Interviewer: The target is a dienelactone hydrolase domain-containing protein from leotiomyceta.

Target sequence: MVSIKNLVFGLSTAGLALAQSTCSNLQVRSEGEPAGEIRNIGGFPTYLSYPSNTTKATKAILYISDIFGIPRPENRLLADSLAANGYLVVMPDIYYNDSIPVDTDESTLDLSSWLPNHPPEGVDAVINSTLSYMRGELGMQRIGAVGYCFGGKFVPRWLREDEGLVDAGFIAHPSFMLDEDLMGVVGGLSIAAGSYVARGGDGDYDEHHDGDDKANMYTQTADDPLFNTTQVARAEEILAERNSTFQVNLYALAQHGFAVKVNASMPAHVFAKQASFVQAVTYFDMWL

Starting binder sequence: MKFTDEEIRERAQELAEAQAQYLEGSSEDGDVRYTEEDVREMARLFTDAFRFLRDNPPFSSPAI

In silico complex, binder last:
Amino acid sequence: MVSIKNLVFGLSTAGLALAQSTCSNLQVRSEGEPAGEIRNIGGFPTYLSYPSNTTKATKAILYISDIFGIPRPENRLLADSLAANGYLVVMPDIYYNDSIPVDTDESTLDLSSWLPNHPPEGVDAVINSTLSYMRGELGMQRIGAVGYCFGGKFVPRWLREDEGLVDAGFIAHPSFMLDEDLMGVVGGLSIAAGSYVARGGDGDYDEHHDGDDKANMYTQTADDPLFNTTQVARAEEILAERNSTFQVNLYALAQHGFAVKVNASMPAHVFAKQASFVQAVTYFDMWL
Amino acid sequence: MKFTDEEIRERAQELAEAQAQYLEGSSEDGDVRYTEEDVREMARLFTDAFRFLRDNPPFSSPAI
Repeated sequence: MVSIKNLVFGLSTAGLALAQSTCSNLQVRSEGEPAGEIRNIGGFPTYLSYPSNTTKATKAILYISDIFGIPRPENRLLADSLAANGYLVVMPDIYYNDSIPVDTDESTLDLSSWLPNHPPEGVDAVINSTLSYMRGELGMQRIGAVGYCFGGKFVPRWLREDEGLVDAGFIAHPSFMLDEDLMGVVGGLSIAAGSYVARGGDGDYDEHHDGDDKANMYTQTADDPLFNTTQVARAEEILAERNSTFQVNLYALAQHGFAVKVNASMPAHVFAKQASFVQAVTYFDMWL
Repeated sequence: MKFTDEEIRERAQELAEAQAQYLEGSSEDGDVRYTEEDVREMARLFTDAFRFLRDNPPFSSPAI
């Protein structure tokens, strides 16, 4: 079993490596073989992606995945991309071996029977155990967290306490956000949100876009229904009142899940994935 | 397989009900409640998104 602390003890060679490895790698990977490994961390299966250099040896990123979990290669490649910027990336199985299979036809997915098996307390227990291991056993001094889709809900919940568990966060297209998830945030939080259409909430191509028929309005929105532009604006209000060093980016024409998996034939999707990755890395470079 | 508008509305209603139940169960103080009108609004948003995704392949929704 390889200890991260043993990597830190190579300081004399690390000093030379630091002089040679200060370049950032801001290109997000969408192909190739994941480079990390799975270990038991804090009692849970965990994907570990090791930093490309030692410039950030005591800085790590907790990766809180979408519902497809560690088995989704796009999650592991994204973790590898973050690690290529010098961070240890730690992605625990928050789903108790019950992530949605990666080959599932999403059109037949029954979330109503799945969601009750994944209450916040169960997810929080994995996160707490993983963070305690990262601080204690791995000796991490600064811990960021990224959260995608379902995992995005849980990042701000760990920024709400004083210095303890997560020092800065990034979330993309979060699901199931409540105002209370954000109310206690005192750390830095960066948010990447999408909108399926550029006009926000009016997908009707009727030339009378300001019509007064409310039934037509209700049938025309094409926002991300899991984190719509009203919820984005509300999040900004809450964070502005919290003395947070927050960031919010809205990516037009970017569909739910854009930060993890995209349609490569859609330029707006490709841009949103790449730009939100740069958003995360530059945010963490400043605040971790 | 293409879904009809009615199939989309049915799925959207199911997800909206599941979302509302999950959000109510997620509330730390137990003070979050969703009315039938709130659930209908959630279902409308899901309906619009699913119709958009159906009509703009090859994108598949991550769903959550």

Designer: Every structure and outcome here is a computer prediction, with no laboratory measurement behind it.

Interviewer: What do R11H, Y22L and R44W together do to the predicted strength of the complex?

Designer: They weaken it greatly, leaving no reliable pose. In the starting design, our baseline, binder Arg11 hydrogen-bonds to the target backbone at Ser107 and Leu109. Binder Tyr22 lies against target Leu115, Pro120, Phe150 and Phe176 and bonds to the His118 backbone, while Arg44 only grazes the target. Shortening the first two plausibly costs those bonds, but the changes can't be separated.

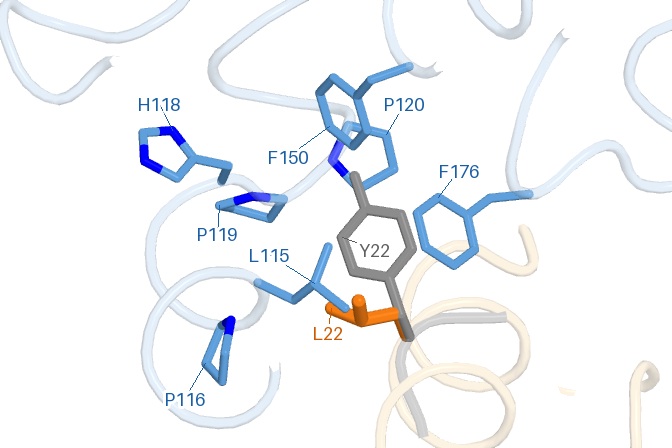
Y22L overlaid near target Leu115, His118, Phe150 and Phe176, with the old side chain gray, the new orange and the target blue. Here and below, any dashes link polar atoms that lie close in one sampled model; the text counts only contacts that most of the models share.

Interviewer: How's modelled binding affected by E41Q?

Designer: Very negatively, with no dependable pose. Glu41, in the binder's second helix, has no lasting target contact, so the contacts don't explain this.

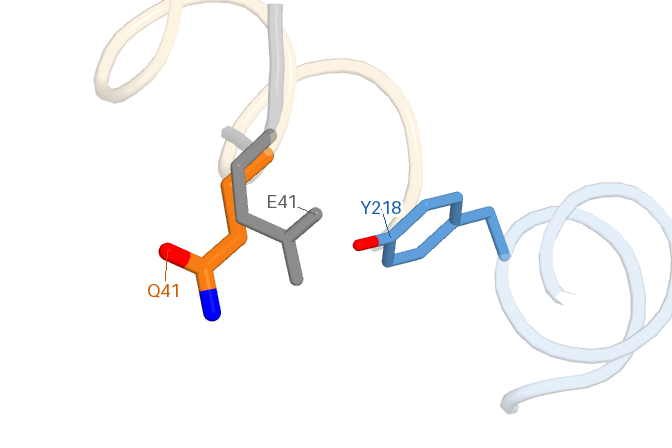
E41Q overlaid near target Tyr218.

Interviewer: Is the expected effect of R11H, S27P and F52Y on affinity enhancing, neutral or detrimental?

Designer: Severely detrimental, and the binder can't be placed reliably. Besides replacing Arg11, this candidate removes the binder Ser27 hydroxyl, in a loop that bonds to target Glu180. It also adds a hydroxyl to binder Phe52, which rests on target Tyr196, Val197 and Ala222. Any of these could be responsible.

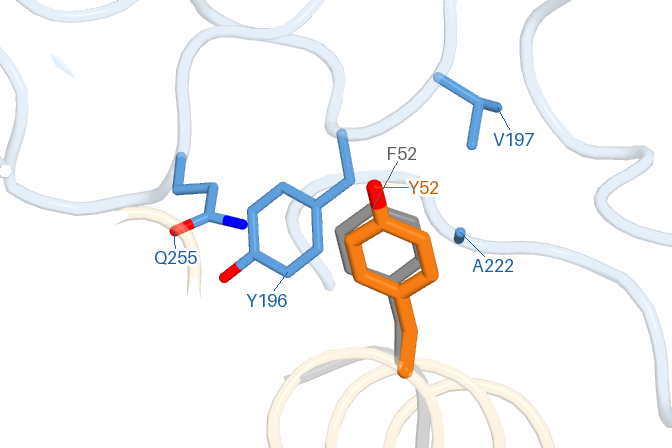
F52Y overlaid among target Tyr196, Val197, Ala222 and Gln255.

Interviewer: Do T35S, E36D and S61P bring stronger predicted binding than the baseline?

Designer: No, it's about equal, so the baseline stays. Binder positions 35 and 36 make no regular target contact before or after. Pro61 brushes target Glu106, as serine does, and also Gln255. Such marginal positions appear tolerant.

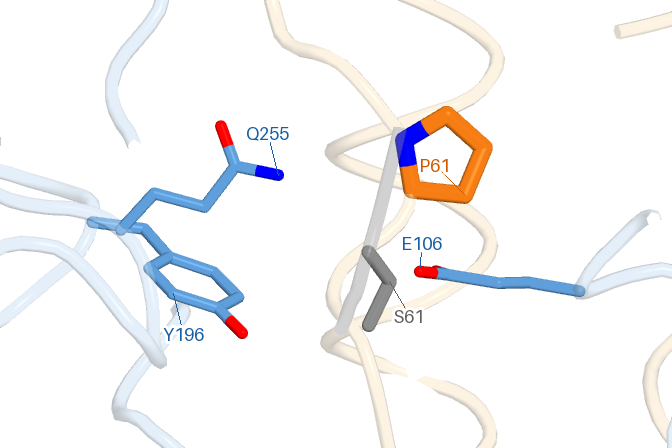
S61P beside target Glu106, Tyr196 and Gln255.

Interviewer: How would computed binding shift with A18I, D29S and L53A?

Designer: It would probably strengthen, and this becomes the baseline. In the binder's first helix, Ala18 reaches only target Ser112, whereas the larger, hydrophobic isoleucine adds Leu111 and Leu115. In the following loop, Ser29 hydrogen-bonds to target Glu180, which aspartate doesn't engage and would tend to repel. Ala53 gives up leucine's contacts with target Tyr196 and Gln255. The added packing and bonding may outweigh that loss, though no change is isolated.

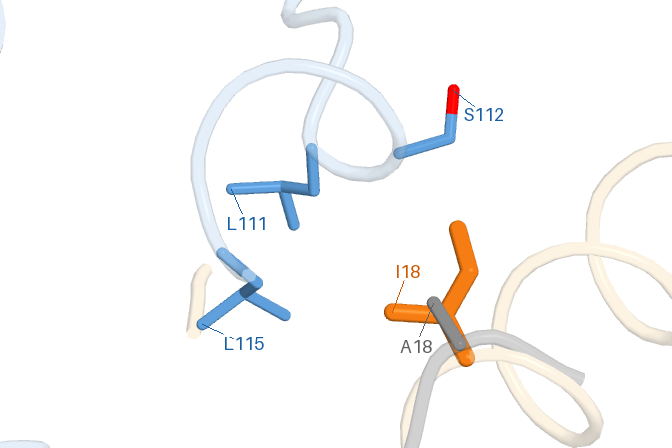
A18I facing target Leu111, Ser112 and Leu115.

Interviewer: Is a candidate with E14S, L23I and I64E a predicted downgrade?

Designer: Yes, a large one, with no trustworthy pose. Binder Glu14 sits near the like-charged target Asp110, so serine seems harmless. But binder Leu23 rests on target Phe176 and Leu178, and the terminal Ile64 on Leu111, Phe176 and Leu226. Reshaping the former or putting charge into the latter's oily surroundings could be costly.

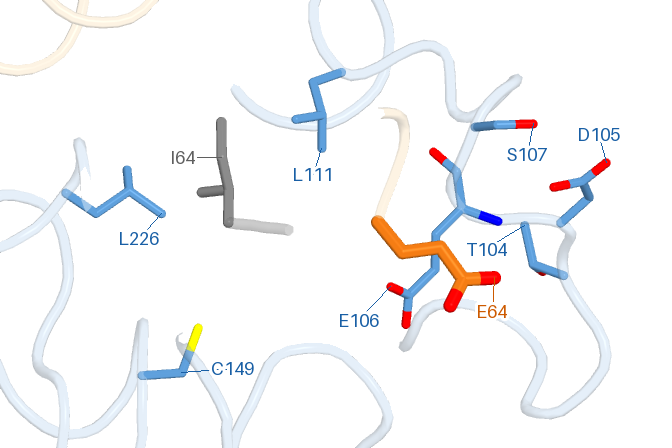
I64E overlaid near target Glu106, Leu111 and Leu226.

Interviewer: What does Q19M do to the modelled strength of the complex?

Designer: Nothing notable, and it isn't kept. Either side chain at this first-helix position leans on target Phe176, so extra hydrophobicity apparently adds little.

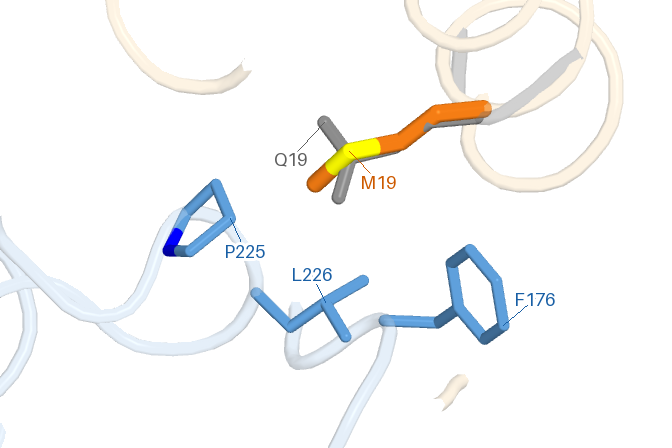
Q19M near target Phe176, Pro225 and Leu226.

Interviewer: How's predicted binding affected by G25Q?

Designer: It isn't, really, so glycine stays. Gly25, late in the binder's first helix, has no persistent target contact, and glutamine only skims target Pro119, probably too lightly to matter.

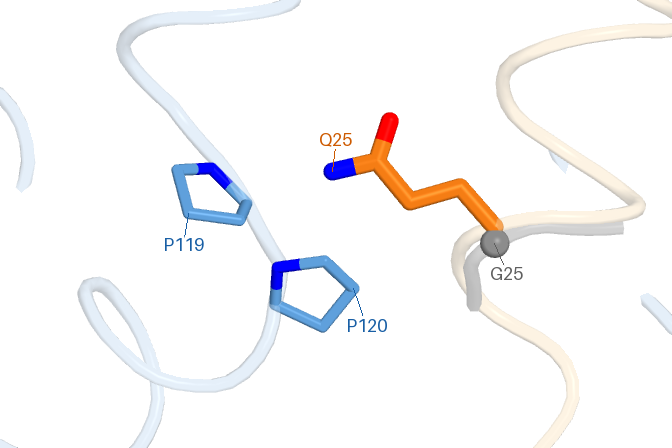
G25Q beside target Pro119 and Pro120.

Interviewer: How would you classify the computed effect of L23F, D55E and I64L on affinity?

Designer: Strongly detrimental, with no settled pose. The changes enlarge binder Leu23 against target Phe176 and Leu178, lengthen binder Asp55, which bonds to target Gln220, and move the branch of binder Ile64. Both candidates altering positions 23 and 64 fare badly, hinting that shape matters at one or both.

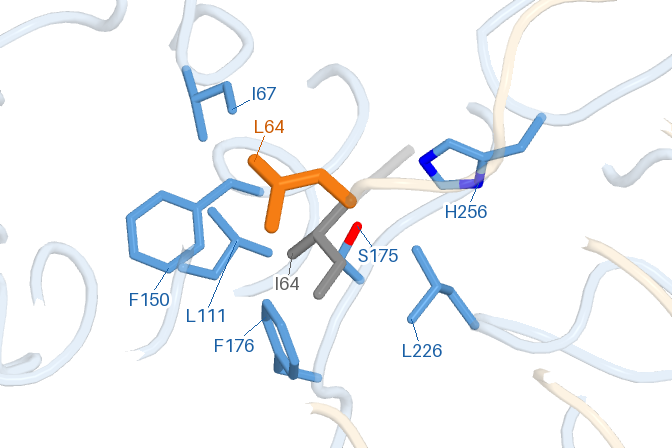
I64L overlaid among target Ile67, Leu111, Phe176 and Leu226.

Interviewer: Does F59V give stronger expected binding than the baseline?

Designer: No, it weakens. Phe59, in the binder's tail, lies against target Gln255 and Met266, while valine merely grazes Ser265. The bond from binder Asp55 to target Gln220 also goes. Valine is probably too short to replace the ring.

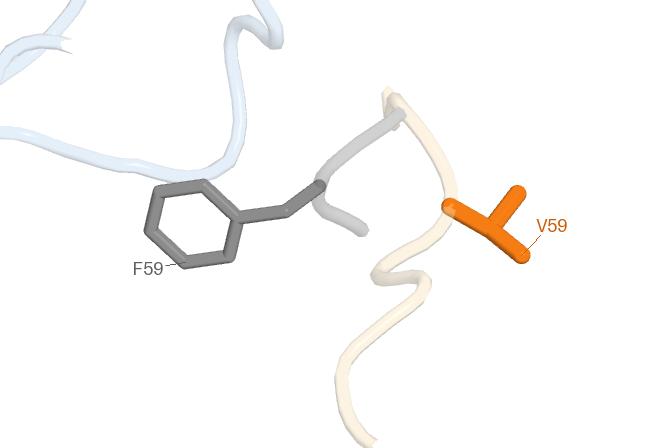
F59V, with the old binder overlaid on the new pose and no target residue close enough to draw.

Interviewer: How would modelled binding shift if the binder took on P58G?

Designer: It would probably strengthen, and this is the new baseline. Glycine keeps proline's backbone hydrogen bond to target Asn263 but loses its contact with Met266. Meanwhile binder Phe59 gains target His269, Ser61 gains target Ser107, and Asp48 gains target Ala222. My inference is that a more flexible backbone lets the tail settle better.

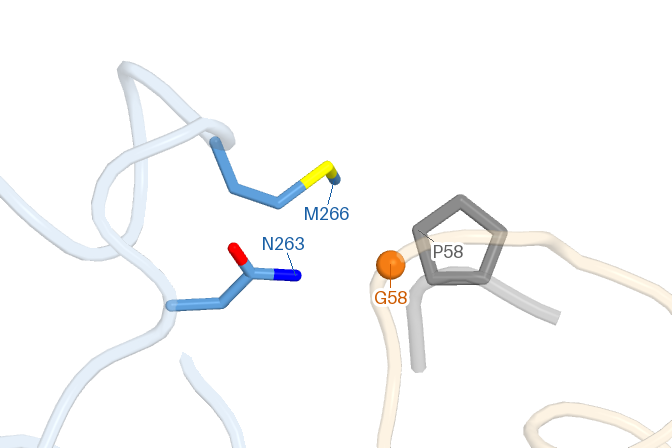
P58G beside target Asn263 and Met266.

Interviewer: Should G58I be considered a predicted downgrade?

Designer: Yes. Isoleucine recovers the contact with target Met266 but loses the bond to Asn263, and binder Asp48 leaves target Ala222. Across proline, glycine and isoleucine, backbone placement seems to count for more than touching Met266.

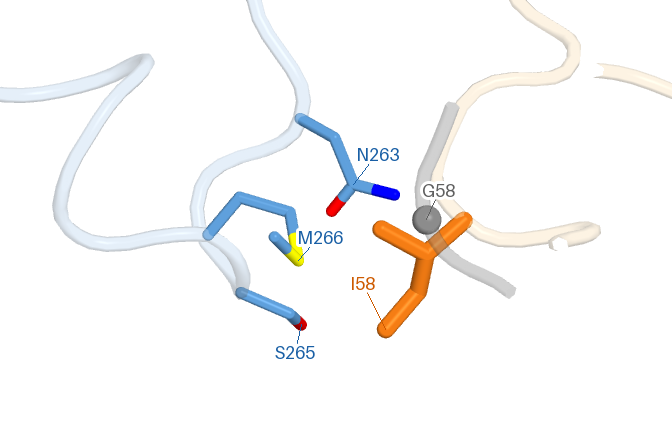
G58I near target Asn263, Ser265 and Met266.

Interviewer: What do F52L, A63S and I64F do to the computed strength of the complex?

Designer: Nothing notable, so the baseline stands. Binder Leu52 keeps target Tyr196 and Ala222 but loses Tyr218 and Gln220. Binder Ser63 bonds to target Glu106, while alanine's backbone bond to His256 disappears. Binder Phe64 retains target Leu111, Phe176 and Leu226, though not Ile67. These hydrophobic replacements seem acceptable, although gains and losses could be cancelling.

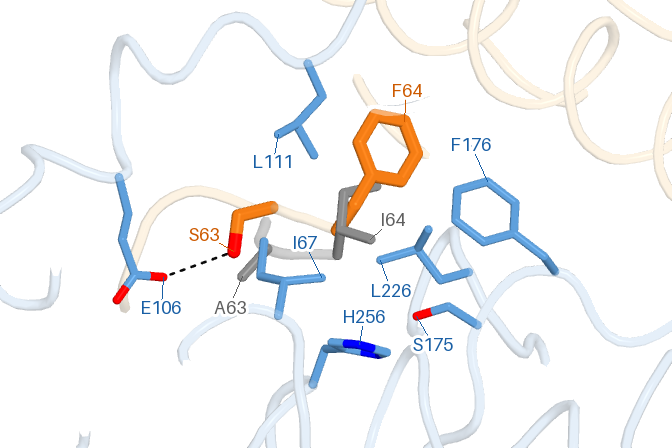
I64F and A63S near target Glu106, Leu111, Phe176, Leu226 and His256.

Interviewer: How's expected binding affected by L15F, N56H and F59H?

Designer: Negatively. Binder Phe15 meets target Leu111 more fully than leucine does, but His56 loses asparagine's contact with target Tyr218 and bond to Gln220. Binder Phe59 touches target Tyr218, Leu253, Met266 and His269, whereas the more polar histidine keeps only His269. That echoes the valine result, though the blame may be shared.

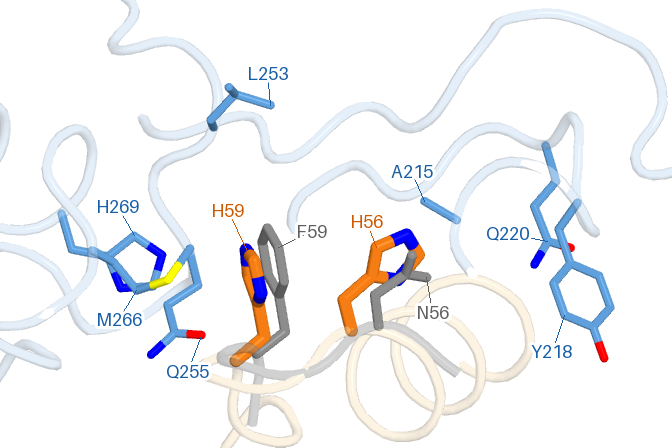
F59H and N56H near target Tyr218, Gln220, Leu253, Met266 and His269.

Interviewer: Are Q19S, S26D and N56D together predicted to be enhancing, neutral or detrimental?

Designer: Detrimental. Binder Ser19 still touches target Phe176. Binder Asp26 trades serine's hydrogen bond to target Lys153 for salt bridges with Lys153 and Arg157, but also approaches the negative Asp181. Binder Asp56, like histidine there, loses target Tyr218 and Gln220. That loss or the repulsion may outweigh the new bridges.

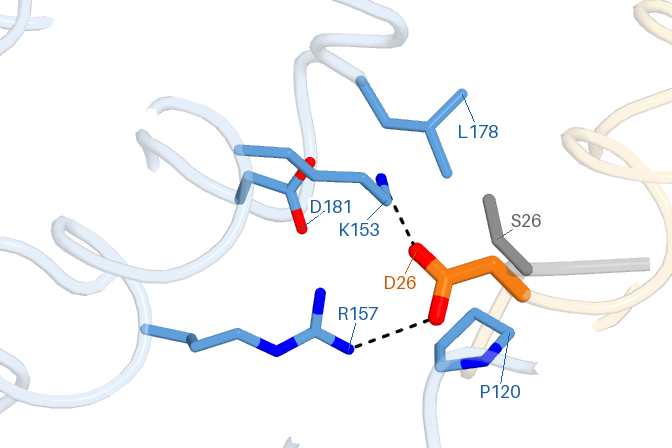
S26D among target Pro120, Lys153, Arg157, Leu178 and Asp181.

Interviewer: Does E28D bring stronger modelled binding than the baseline?

Designer: No, it roughly matches, and glutamate stays. Both acids in this binder loop form salt bridges with target Arg157 and Arg160 and a backbone bond to Glu180. Either length seems to serve.

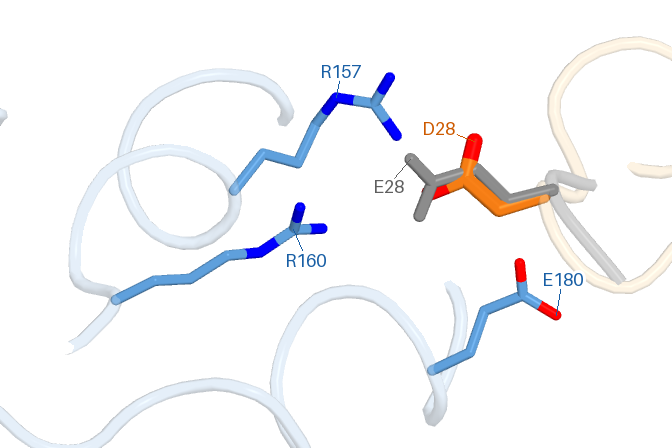
E28D beside target Arg157, Arg160 and Glu180.

Interviewer: How would predicted binding shift with F3V, V32S and F46L?

Designer: It would likely weaken a great deal. Binder Val3 loses phenylalanine's contact with target Thr108. Binder Ser32 still touches target Leu178 and adds a bond to Glu180. In the second helix, Leu46 keeps target Pro225 but loses Leu226. The new bond apparently can't offset the reduced hydrophobic packing, though individual effects are unknown.

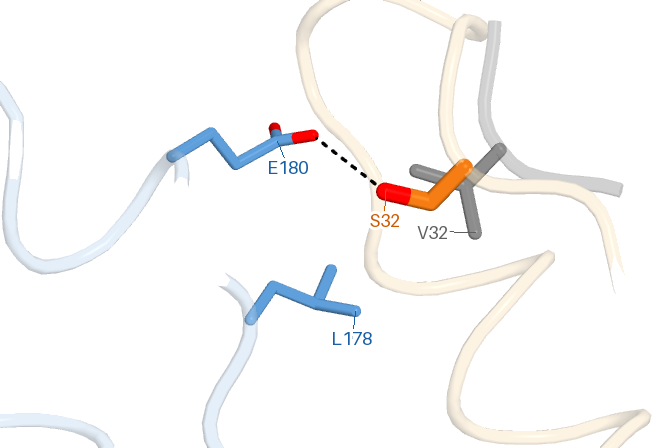
V32S next to target Leu178 and Glu180.

Interviewer: Which design comes out best overall?

Designer: The one carrying A18I, D29S, L53A and P58G. Its modelled interface is confident, and it is predicted to bind far better than the start.

Its sequence is: MKFTDEEIRERAQELAEIQAQYLEGSSESGDVRYTEEDVREMARLFTDAFRFARDNPGFSSPAI

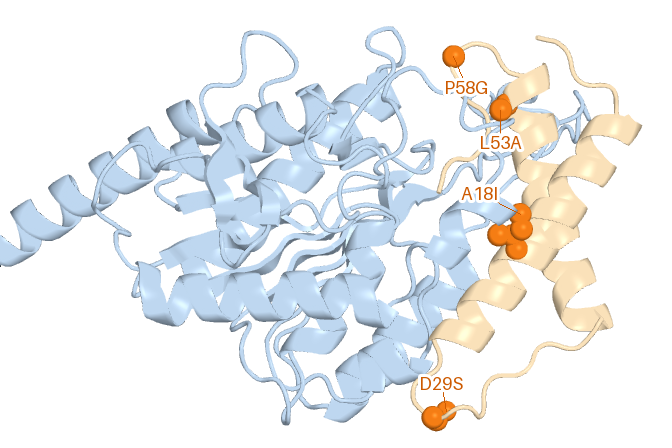
The whole final complex, with the target pale blue, the binder pale orange and side chains that differ from the start as orange spheres.

Interviewer: What does this target want from a binder?

Designer: The predictions favor hydrophobic coverage of target Leu111, Phe176, Leu178, Pro225 and Leu226, supplied by binder Ile18, Tyr22, Leu23, Phe46 and a bulky nonpolar residue at 64. On the polar side, they favor an acid at binder position 28 for target Arg157 and Arg160, with serines at 27 and 29 for Glu180. Binder Arg11 bonds to the target backbone, and Asn56 to Gln220. Many of these preferences rest on grouped changes, so they are tentative.

The clearest evidence is in the binder's tail, where the predictions favor glycine at 58, with its backbone bonded to target Asn263, and phenylalanine at 59. They argue against isoleucine at 58, valine at 59 and, less certainly, charge at 64 or trading hydrophobic packing for polar contacts. They also favor keeping binder Glu41, although its contacts don't show why.